The target is a bacterial 4-carboxymuconolactone decarboxylase.

Target sequence: MPGRRQRTAQGDPFLAPFFETVIEHVWGGVWNRPGLDLKYRSLVVVSVLAATGHNQELKTHLRGALNLGWTVDELREALLQVGAYAGFSAAHEALDVLSEIVTPG

Starting nanobody, numbered sequentially along the chain: QVKLEESGGGSVQTGGSLRLTCAASGRLSDDYIVGWFRQAPGKEREFVSGIIWSGDVSGYADSVKGRFTISRDNAKNTVDLQMNSLKPEDTAIYYCAAIELEYVYRGYGAAEYWGQGTQVTVSS

Folding the sequences together gives this model.
């Protein structure tokens, strides 16, 4: 359903178990666990998004990683490392996203 | 742009009840999660409960399920946590937190906003 963020959980009981799981286990159970600081969680997320080709979300998370204190050089190294495991096509696309952030046109 | 302020903390006996309120001083869209985390002395902060701002879906940590109820009041821009059957292990500083729902599974999952905390003490 394009365009209606307000309707994600509201009015759709089919999706209610999904959003309950998101609240309890993803937000409550993963993101806000104390055992790994948000900075390092952001690097894991950047790596997964790059490897799976989710470049729109990747752009958001690369900006977030920079705000959390990762340098551009460190993120470039991380994306190269992703390429070593996930293939250089994925790395090239991810590096293009990072380049776009640091040289906006 | 959103500030969260907790109220309603205090001291009660085992078996007692308290109601916490989290007031937001900005506009949250309907697709935010607002919820509660708590931190006991010497322990790590843990999730307690959350609700999607529209009020349709809520979730609870196993340790509080059946005893705590989260609800929202959009007119007052608040989220309440009714805590019943309180136990000494519920003693903690309770923090209100909020995040845009989509960020949890598509974006930045750490809470965007945190309150300053309110103390809950449950005595034997």
């Amino acid at each position: 359903m394009p365009g209606r963020r307000q309707r994600t959980a509201q009015g759709d009981p089919f999706l209610a178990p999904f959003f309950e799981t998101v609240i309890e286990h993803v937000w409550g159970g993963v993101w806000n666990r104390p055992g790994l600081d948000l900075k390092y969680r952001s690097l894991v997320v950047v790596s997964v998004l790059a490897a799976t080709g989710h470049n729109q979300e990747l752009k958001t998370h690369l900006r977030g990683a920079l705000n959390l204190g990762w340098t551009v050089d460190e993120l470039r190294e991380a994306l190269l490392q992703v390429g070593a495991y996930a293939g250089f096509s994925a790395a090239h696309e991810a590096l293009d996203v990072l380049s776009e952030i640091v040289t906006p046109g | 742009q959103v500030k969260l302020e907790e109220s309603g903390g205090g001291s009660v006996q085992t078996g007692g009840s308290l109601r916490l309120t989290c007031a937001a001083s900005g506009r949250l869209s309907d697709d935010y999660i607002v919820g509660w985390f708590r931190q006991a002395p010497g322990k790590e902060r843990e999730f307690v409960s959350g609700i999607i701002w529209s009020g349709d879906v809520s979730g609870y940590a196993d340790s509080v399920k059946g005893r705590f109820t989260i609800s929202r009041d959009n007119a007052k821009n608040t989220v309440d946590l009714q805590m019943n059957s309180l136990k000494p292990e519920d003693t903690a500083i309770y923090y209100c937190a909020a995040i845009e729902l989509e960020y949890v599974y598509r974006g930045y999952g750490a809470a965007e906003y945190w309150g300053q905390g309110t103390q809950v003490t449950v005595s034997s």

Nothing here was measured: all structures and outcomes are computed predictions.

## Positions 97, 101 and 108

What do Ala97Pro, Leu101Phe and Tyr108Glu do to the nanobody's CDR3 loop? They bring a predicted loss, so the starting design remains the parent sequence. The original residues touch target Trp27, Phe19 and the His61/Gly64/Leu68 patch, respectively, whereas the mutant cannot be placed reliably. A constrained backbone or a charge on that largely nonpolar patch could be responsible.

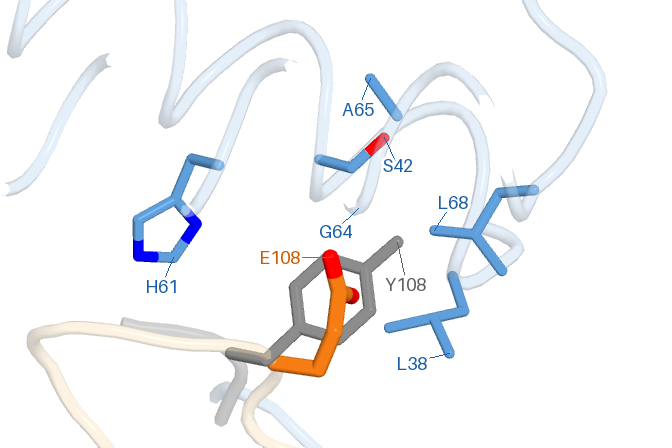
Tyr108Glu near target His61, Gly64 and Leu68, with the old side chain gray, the new one orange and target residues blue. In every panel, a dashed line is a polar contact in that particular model; a bond that most other predictions lack is treated as absent in the text.

## Positions 59, 106 and 109

How does Gly59Lys in CDR2 fare with Arg106Lys and Gly109Thr in CDR3? This mutant underperforms in silico. In the parent sequence, Gly59 grazes target Ile23 and Glu24, Arg106 forms a salt bridge with target Glu57, and Gly109 hydrogen-bonds through its backbone to target Trp27. No dependable binding mode emerges afterward, leaving the cause unclear.

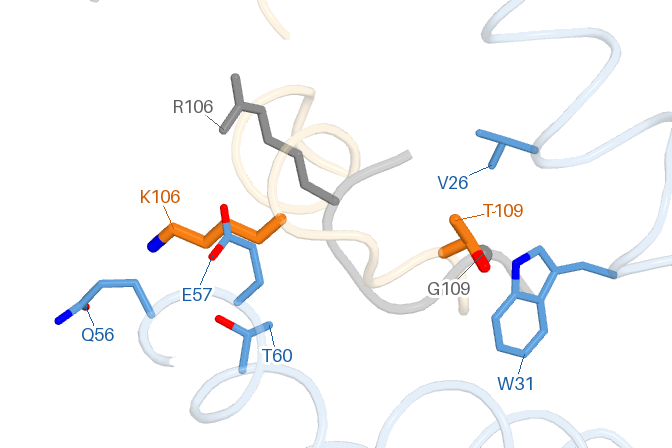
Gly109Thr and Arg106Lys with target Val26, Trp31 and Glu57.

## Positions 101, 106 and 110

What follows from Leu101Lys, Arg106Tyr and Ala110Ser in CDR3? A predicted gain makes this mutant the parent sequence. Tyr106 trades the salt bridge for packing against target Leu49, Glu57 and His61, a surface that may suit a broad ring. Residue 110 moves from target Leu38 to His61, while Lys101 keeps the contact with target Phe19 despite approaching the positive Arg7. The nanobody also shifts on the target, so no one substitution can be credited.

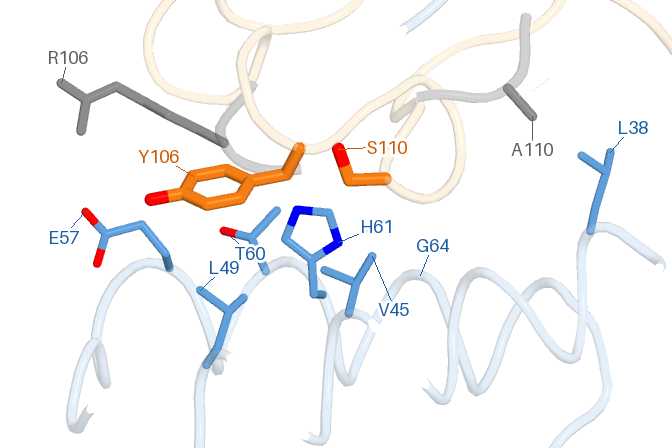
Arg106Tyr and Ala110Ser among target Leu38, Leu49, Glu57 and His61.

## Alanine at 104

What does Val104Ala do in CDR3? It is predicted to be advantageous and is carried forward. Valine touches target Phe19, Val22 and Trp27; alanine retains only the packing and backbone hydrogen bond with Trp27. Lost contacts do not explain a gain, but a smaller side chain may let the loop settle more comfortably.

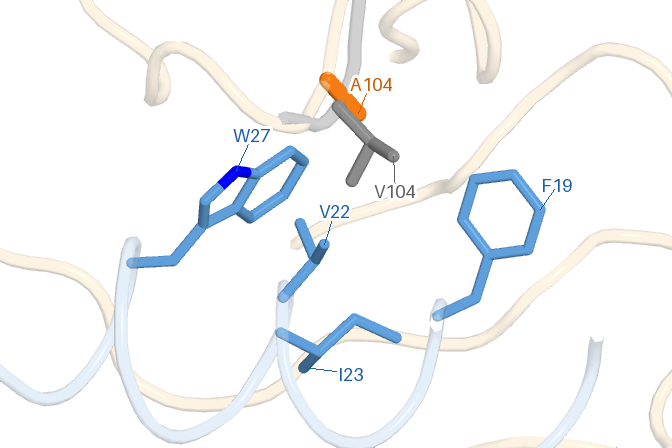
Val104Ala beside target Phe19, Val22 and Trp27.

## Aspartate at 103

How does Tyr103Asp, one residue earlier, compare? It is predicted to be tolerated, with no clear gain, and is not adopted. Tyrosine rests against target Glu57 and Thr60, whereas aspartate leaves Glu57 and hydrogen-bonds to Thr60. Binder Tyr106 loses a backbone hydrogen bond to target Trp31, so the changes may cancel.

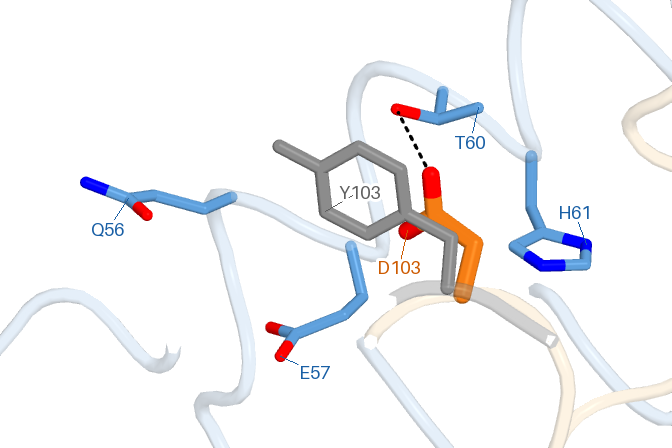
Tyr103Asp near target Glu57 and Thr60.

## Phenylalanine at 103

And what about Tyr103Phe? The prediction is essentially unchanged, and the parent sequence stays. The ring still meets target Glu57 and Thr60 and adds Gln56, suggesting that tyrosine's hydroxyl contributes little.

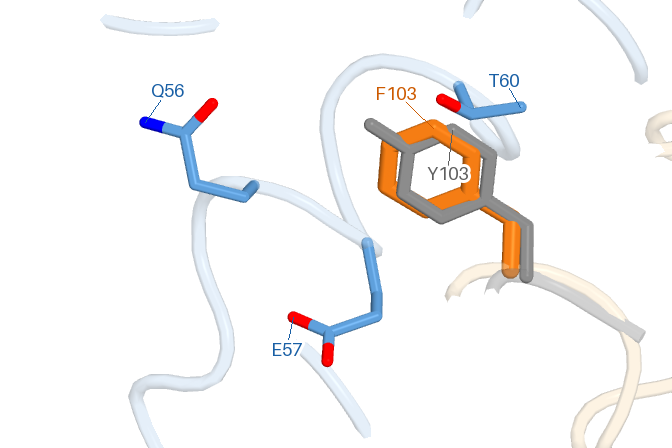
Tyr103Phe with target Gln56, Glu57 and Thr60.

## Positions 52, 105 and 109

What happens when Ile52Val in CDR2 joins Tyr105Ile and Gly109Gln in CDR3? The mutant is neutral in silico and is set aside. Gln109 fills space that glycine hardly uses, touching target Trp31 and Leu68 and hydrogen-bonding to His61. On the other hand, Val52 loosens its hold on target Phe19, and Ile105 keeps target Phe18 and Val22 but cannot make tyrosine's hydrogen bond to Glu57. Binder Tyr106 and Tyr108 also lose hydrogen bonds around target Trp31 and Asn32.

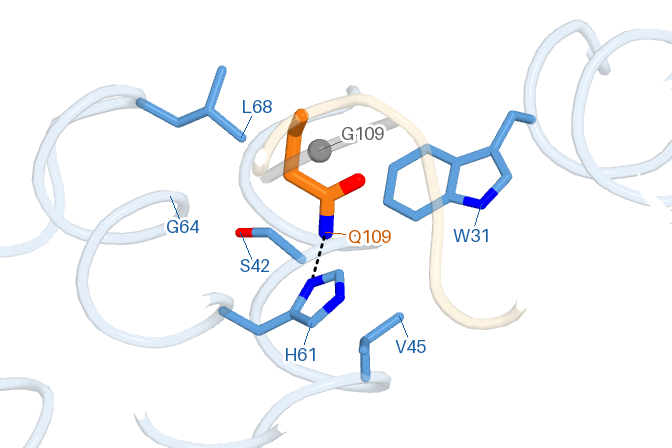
Gly109Gln among target Trp31, His61 and Leu68.

## Tyrosine at 104

How does Ala104Tyr fare? It is predicted to be damaging, so alanine stays. Tyrosine makes the same packing contact and backbone hydrogen bond with target Trp27, gaining no partner for its bulk. Since alanine also outperforms valine, this position probably has little room to spare.

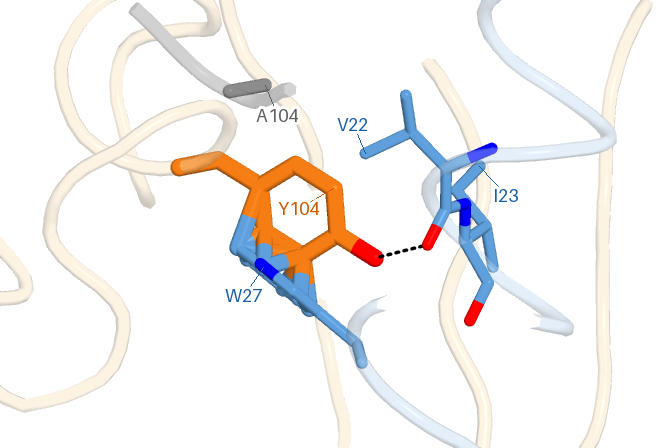
Ala104Tyr beside target Val22, Ile23 and Trp27.

## Positions 58, 101 and 103

What comes of Ser58Ile in CDR2 with Lys101Thr and Tyr103Arg? The result is a predicted loss. Residue 58 remains peripheral, Thr101 still touches target Phe19, and Arg103 hydrogen-bonds to target Thr60 while giving up Glu57. Binder Ser110 even gains a hydrogen bond to target His61, so the contacts offer no clear explanation.

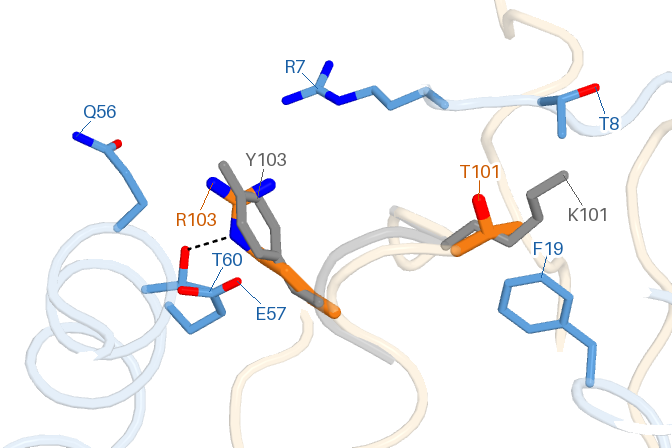
Tyr103Arg and Lys101Thr with target Phe19, Glu57 and Thr60.

## Tryptophan at 101

What is the effect of Lys101Trp alone? It underperforms the parent sequence in silico. Tryptophan keeps lysine's contact with target Phe19 and adds Arg7, yet the extra packing brings no predicted benefit.

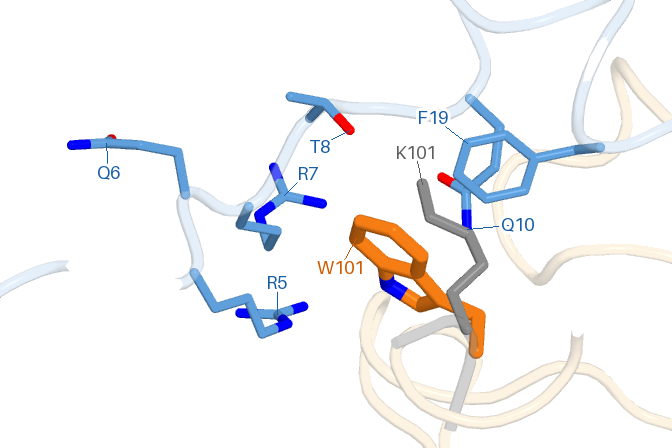
Lys101Trp near target Arg7 and Phe19.

## Isoleucine at 101

Does Lys101Ile behave differently? It too gives a predicted loss, and lysine is retained. Both residues touch target Phe19, so contacts do not distinguish them. Lysine's flexible chain may suit this spot by lying against the ring while its charged tip stays in water.

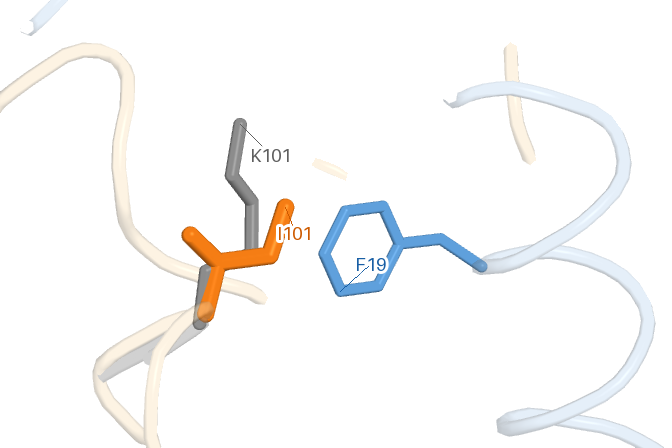
Lys101Ile against target Phe19.

## Positions 50, 99 and 101

How do Gly50Ser in CDR2 and Ile99Val and Lys101Asp in CDR3 work together? They are predicted to be damaging. Ser50 reaches target Trp27 and Val99 stays against it, but the short, charged Asp101 only skims target Phe19. Binder Ile33, Glu44 and Tyr60 also lose contacts with target Ile23, Leu38 and Glu24, respectively, hinting at a wider disturbance that cannot be traced to one substitution.

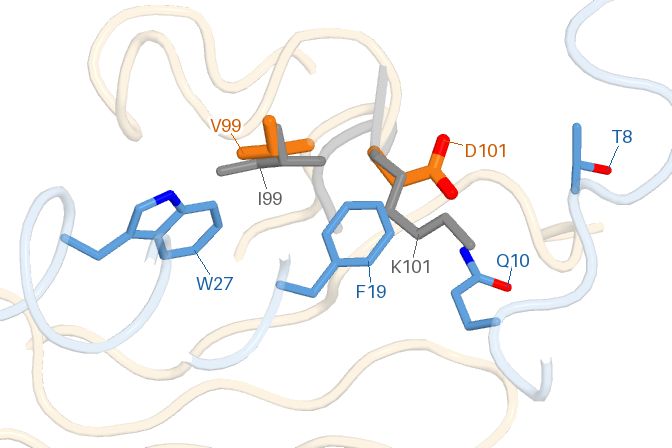
Lys101Asp and Ile99Val with target Gln10, Phe19 and Trp27.

## Proline at 50

What does Gly50Pro do by itself? It causes a large predicted loss. Glycine makes only slight contact with target Ile23, but with proline the model finds no convincing arrangement of the complex. Proline restricts the backbone and removes its hydrogen-bond donor, which may distort the strand leading into CDR2.

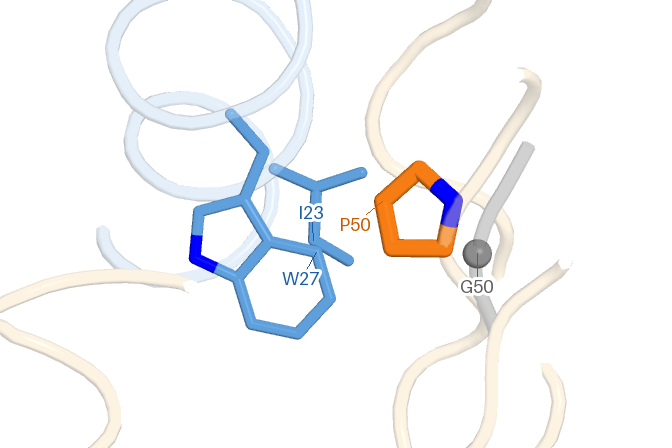
Gly50Pro laid onto the parent sequence's pose, near target Ile23 and Trp27.

## Positions 103, 105 and 109

What happens when Tyr103Asp, Tyr105Ile and Gly109Gln are combined? The mutant outperforms in silico and becomes the parent sequence. Asp103 hydrogen-bonds to target Thr60 and, through its backbone, to His61, which also gains hydrogen bonds with binder Gln109 and Ser110. Gln109 packs against target Trp31 and Leu68, and Ile105 moves from the target's Phe18/Val22 pair to Phe18/Phe19.

The bonds around His61 may outweigh those lost at target Trp31, Asn32 and Glu57, and the approach of binder Glu102 to the like-charged Glu57. All three substitutions appeared in neutral mutants, so the gain may depend on combining them, or on keeping binder Ile52.

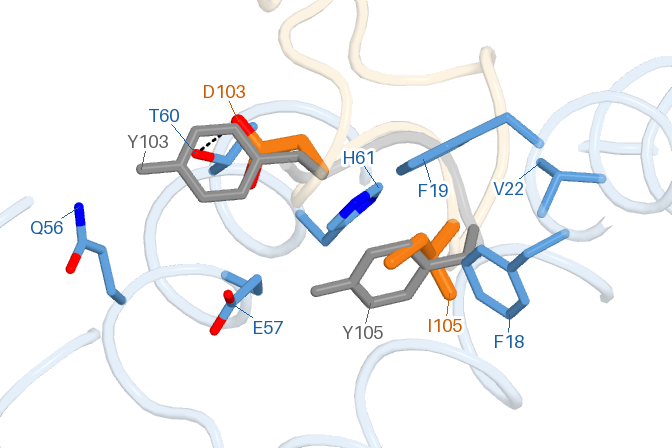
Tyr103Asp and Tyr105Ile with target Phe18, Phe19, Thr60 and His61.

## Positions 54, 58 and 108

How do Ser54Gly and Ser58Arg in CDR2 fare with Tyr108Asp? The predicted loss is severe. Gly54 swaps contact with target Gln10 for a backbone hydrogen bond to Gly11, and Arg58 stays marginal. Tyr108 lies against target Trp27 and Trp31, whereas aspartate finds no lasting partner; binder Asp103 also loses its bond to target His61. Removing the aromatic packing is a plausible cause, though it is not tested alone.

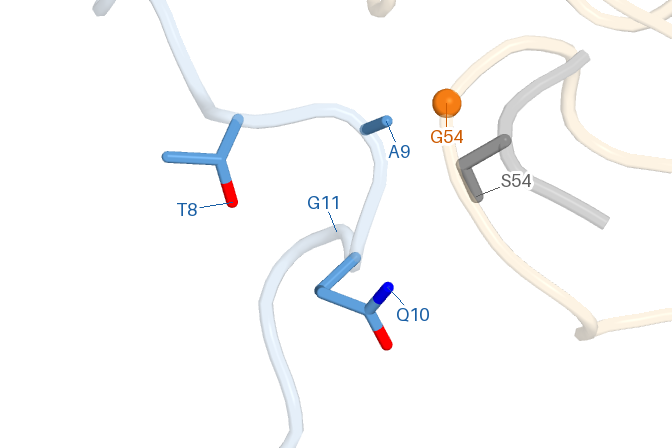
Ser54Gly near target Gln10 and Gly11.

## Positions 33, 55 and 106

What results from Ile33Tyr in CDR1, Gly55Tyr in CDR2 and Tyr106Phe? This mutant underperforms badly in silico. Residue 33 exchanges target Ile23 for Phe19, and Tyr55 adds contacts with target Gly11, Asp12, Leu15 and Phe19. Meanwhile binder Lys101 loses Phe19, and residue 106 keeps target His61 but loses Leu49 and Glu57. The new rings may displace CDR3, although the missing hydroxyl could also matter.

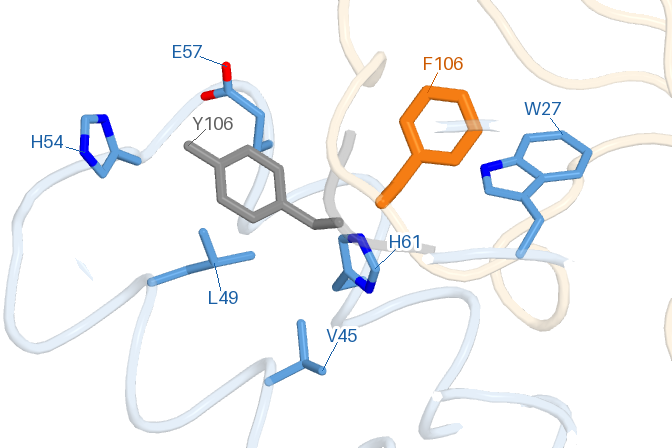
Tyr106Phe among target Leu49, Glu57 and His61.

## What the predictions favor

The best design carries Leu101Lys, Tyr103Asp, Val104Ala, Tyr105Ile, Arg106Tyr, Gly109Gln and Ala110Ser, all in CDR3. It far outperforms the starting nanobody in silico, with a confidently modelled interface.

Final sequence: QVKLEESGGGSVQTGGSLRLTCAASGRLSDDYIVGWFRQAPGKEREFVSGIIWSGDVSGYADSVKGRFTISRDNAKNTVDLQMNSLKPEDTAIYYCAAIEKEDAIYGYQSAEYWGQGTQVTVSS

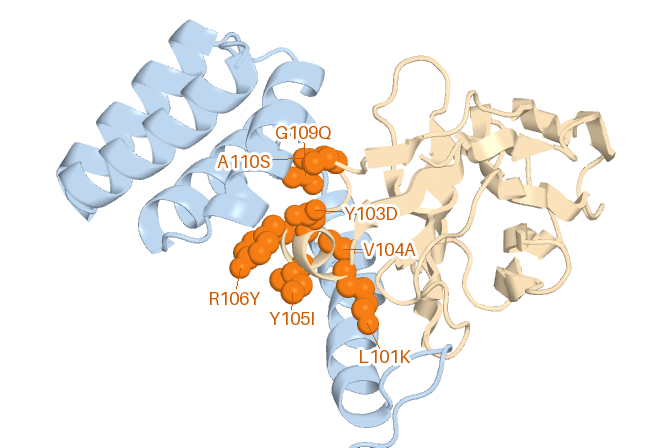
The whole final complex, with the target pale blue, the binder pale orange and side chains that differ from the start as orange spheres.

The predictions favor nonpolar packing around target Trp27, supplied by binder Ile33, Phe37, Phe47, Ile99, Ala104 and Tyr108. Target Phe19 is covered by binder Ile52, Lys101 and Ile105. Around target Thr60 and His61, the favored arrangement combines hydrogen-bonding side chains at binder positions 103, 109 and 110 with tyrosine at 106.

Single substitutions give the firmest guidance: keep binder position 104 small, prefer lysine to tryptophan or isoleucine at 101, and avoid proline at 50. More tentatively, since the evidence comes from combined substitutions, the predictions disfavor acidic residues at 108 and added aromatic bulk at 33 and 55.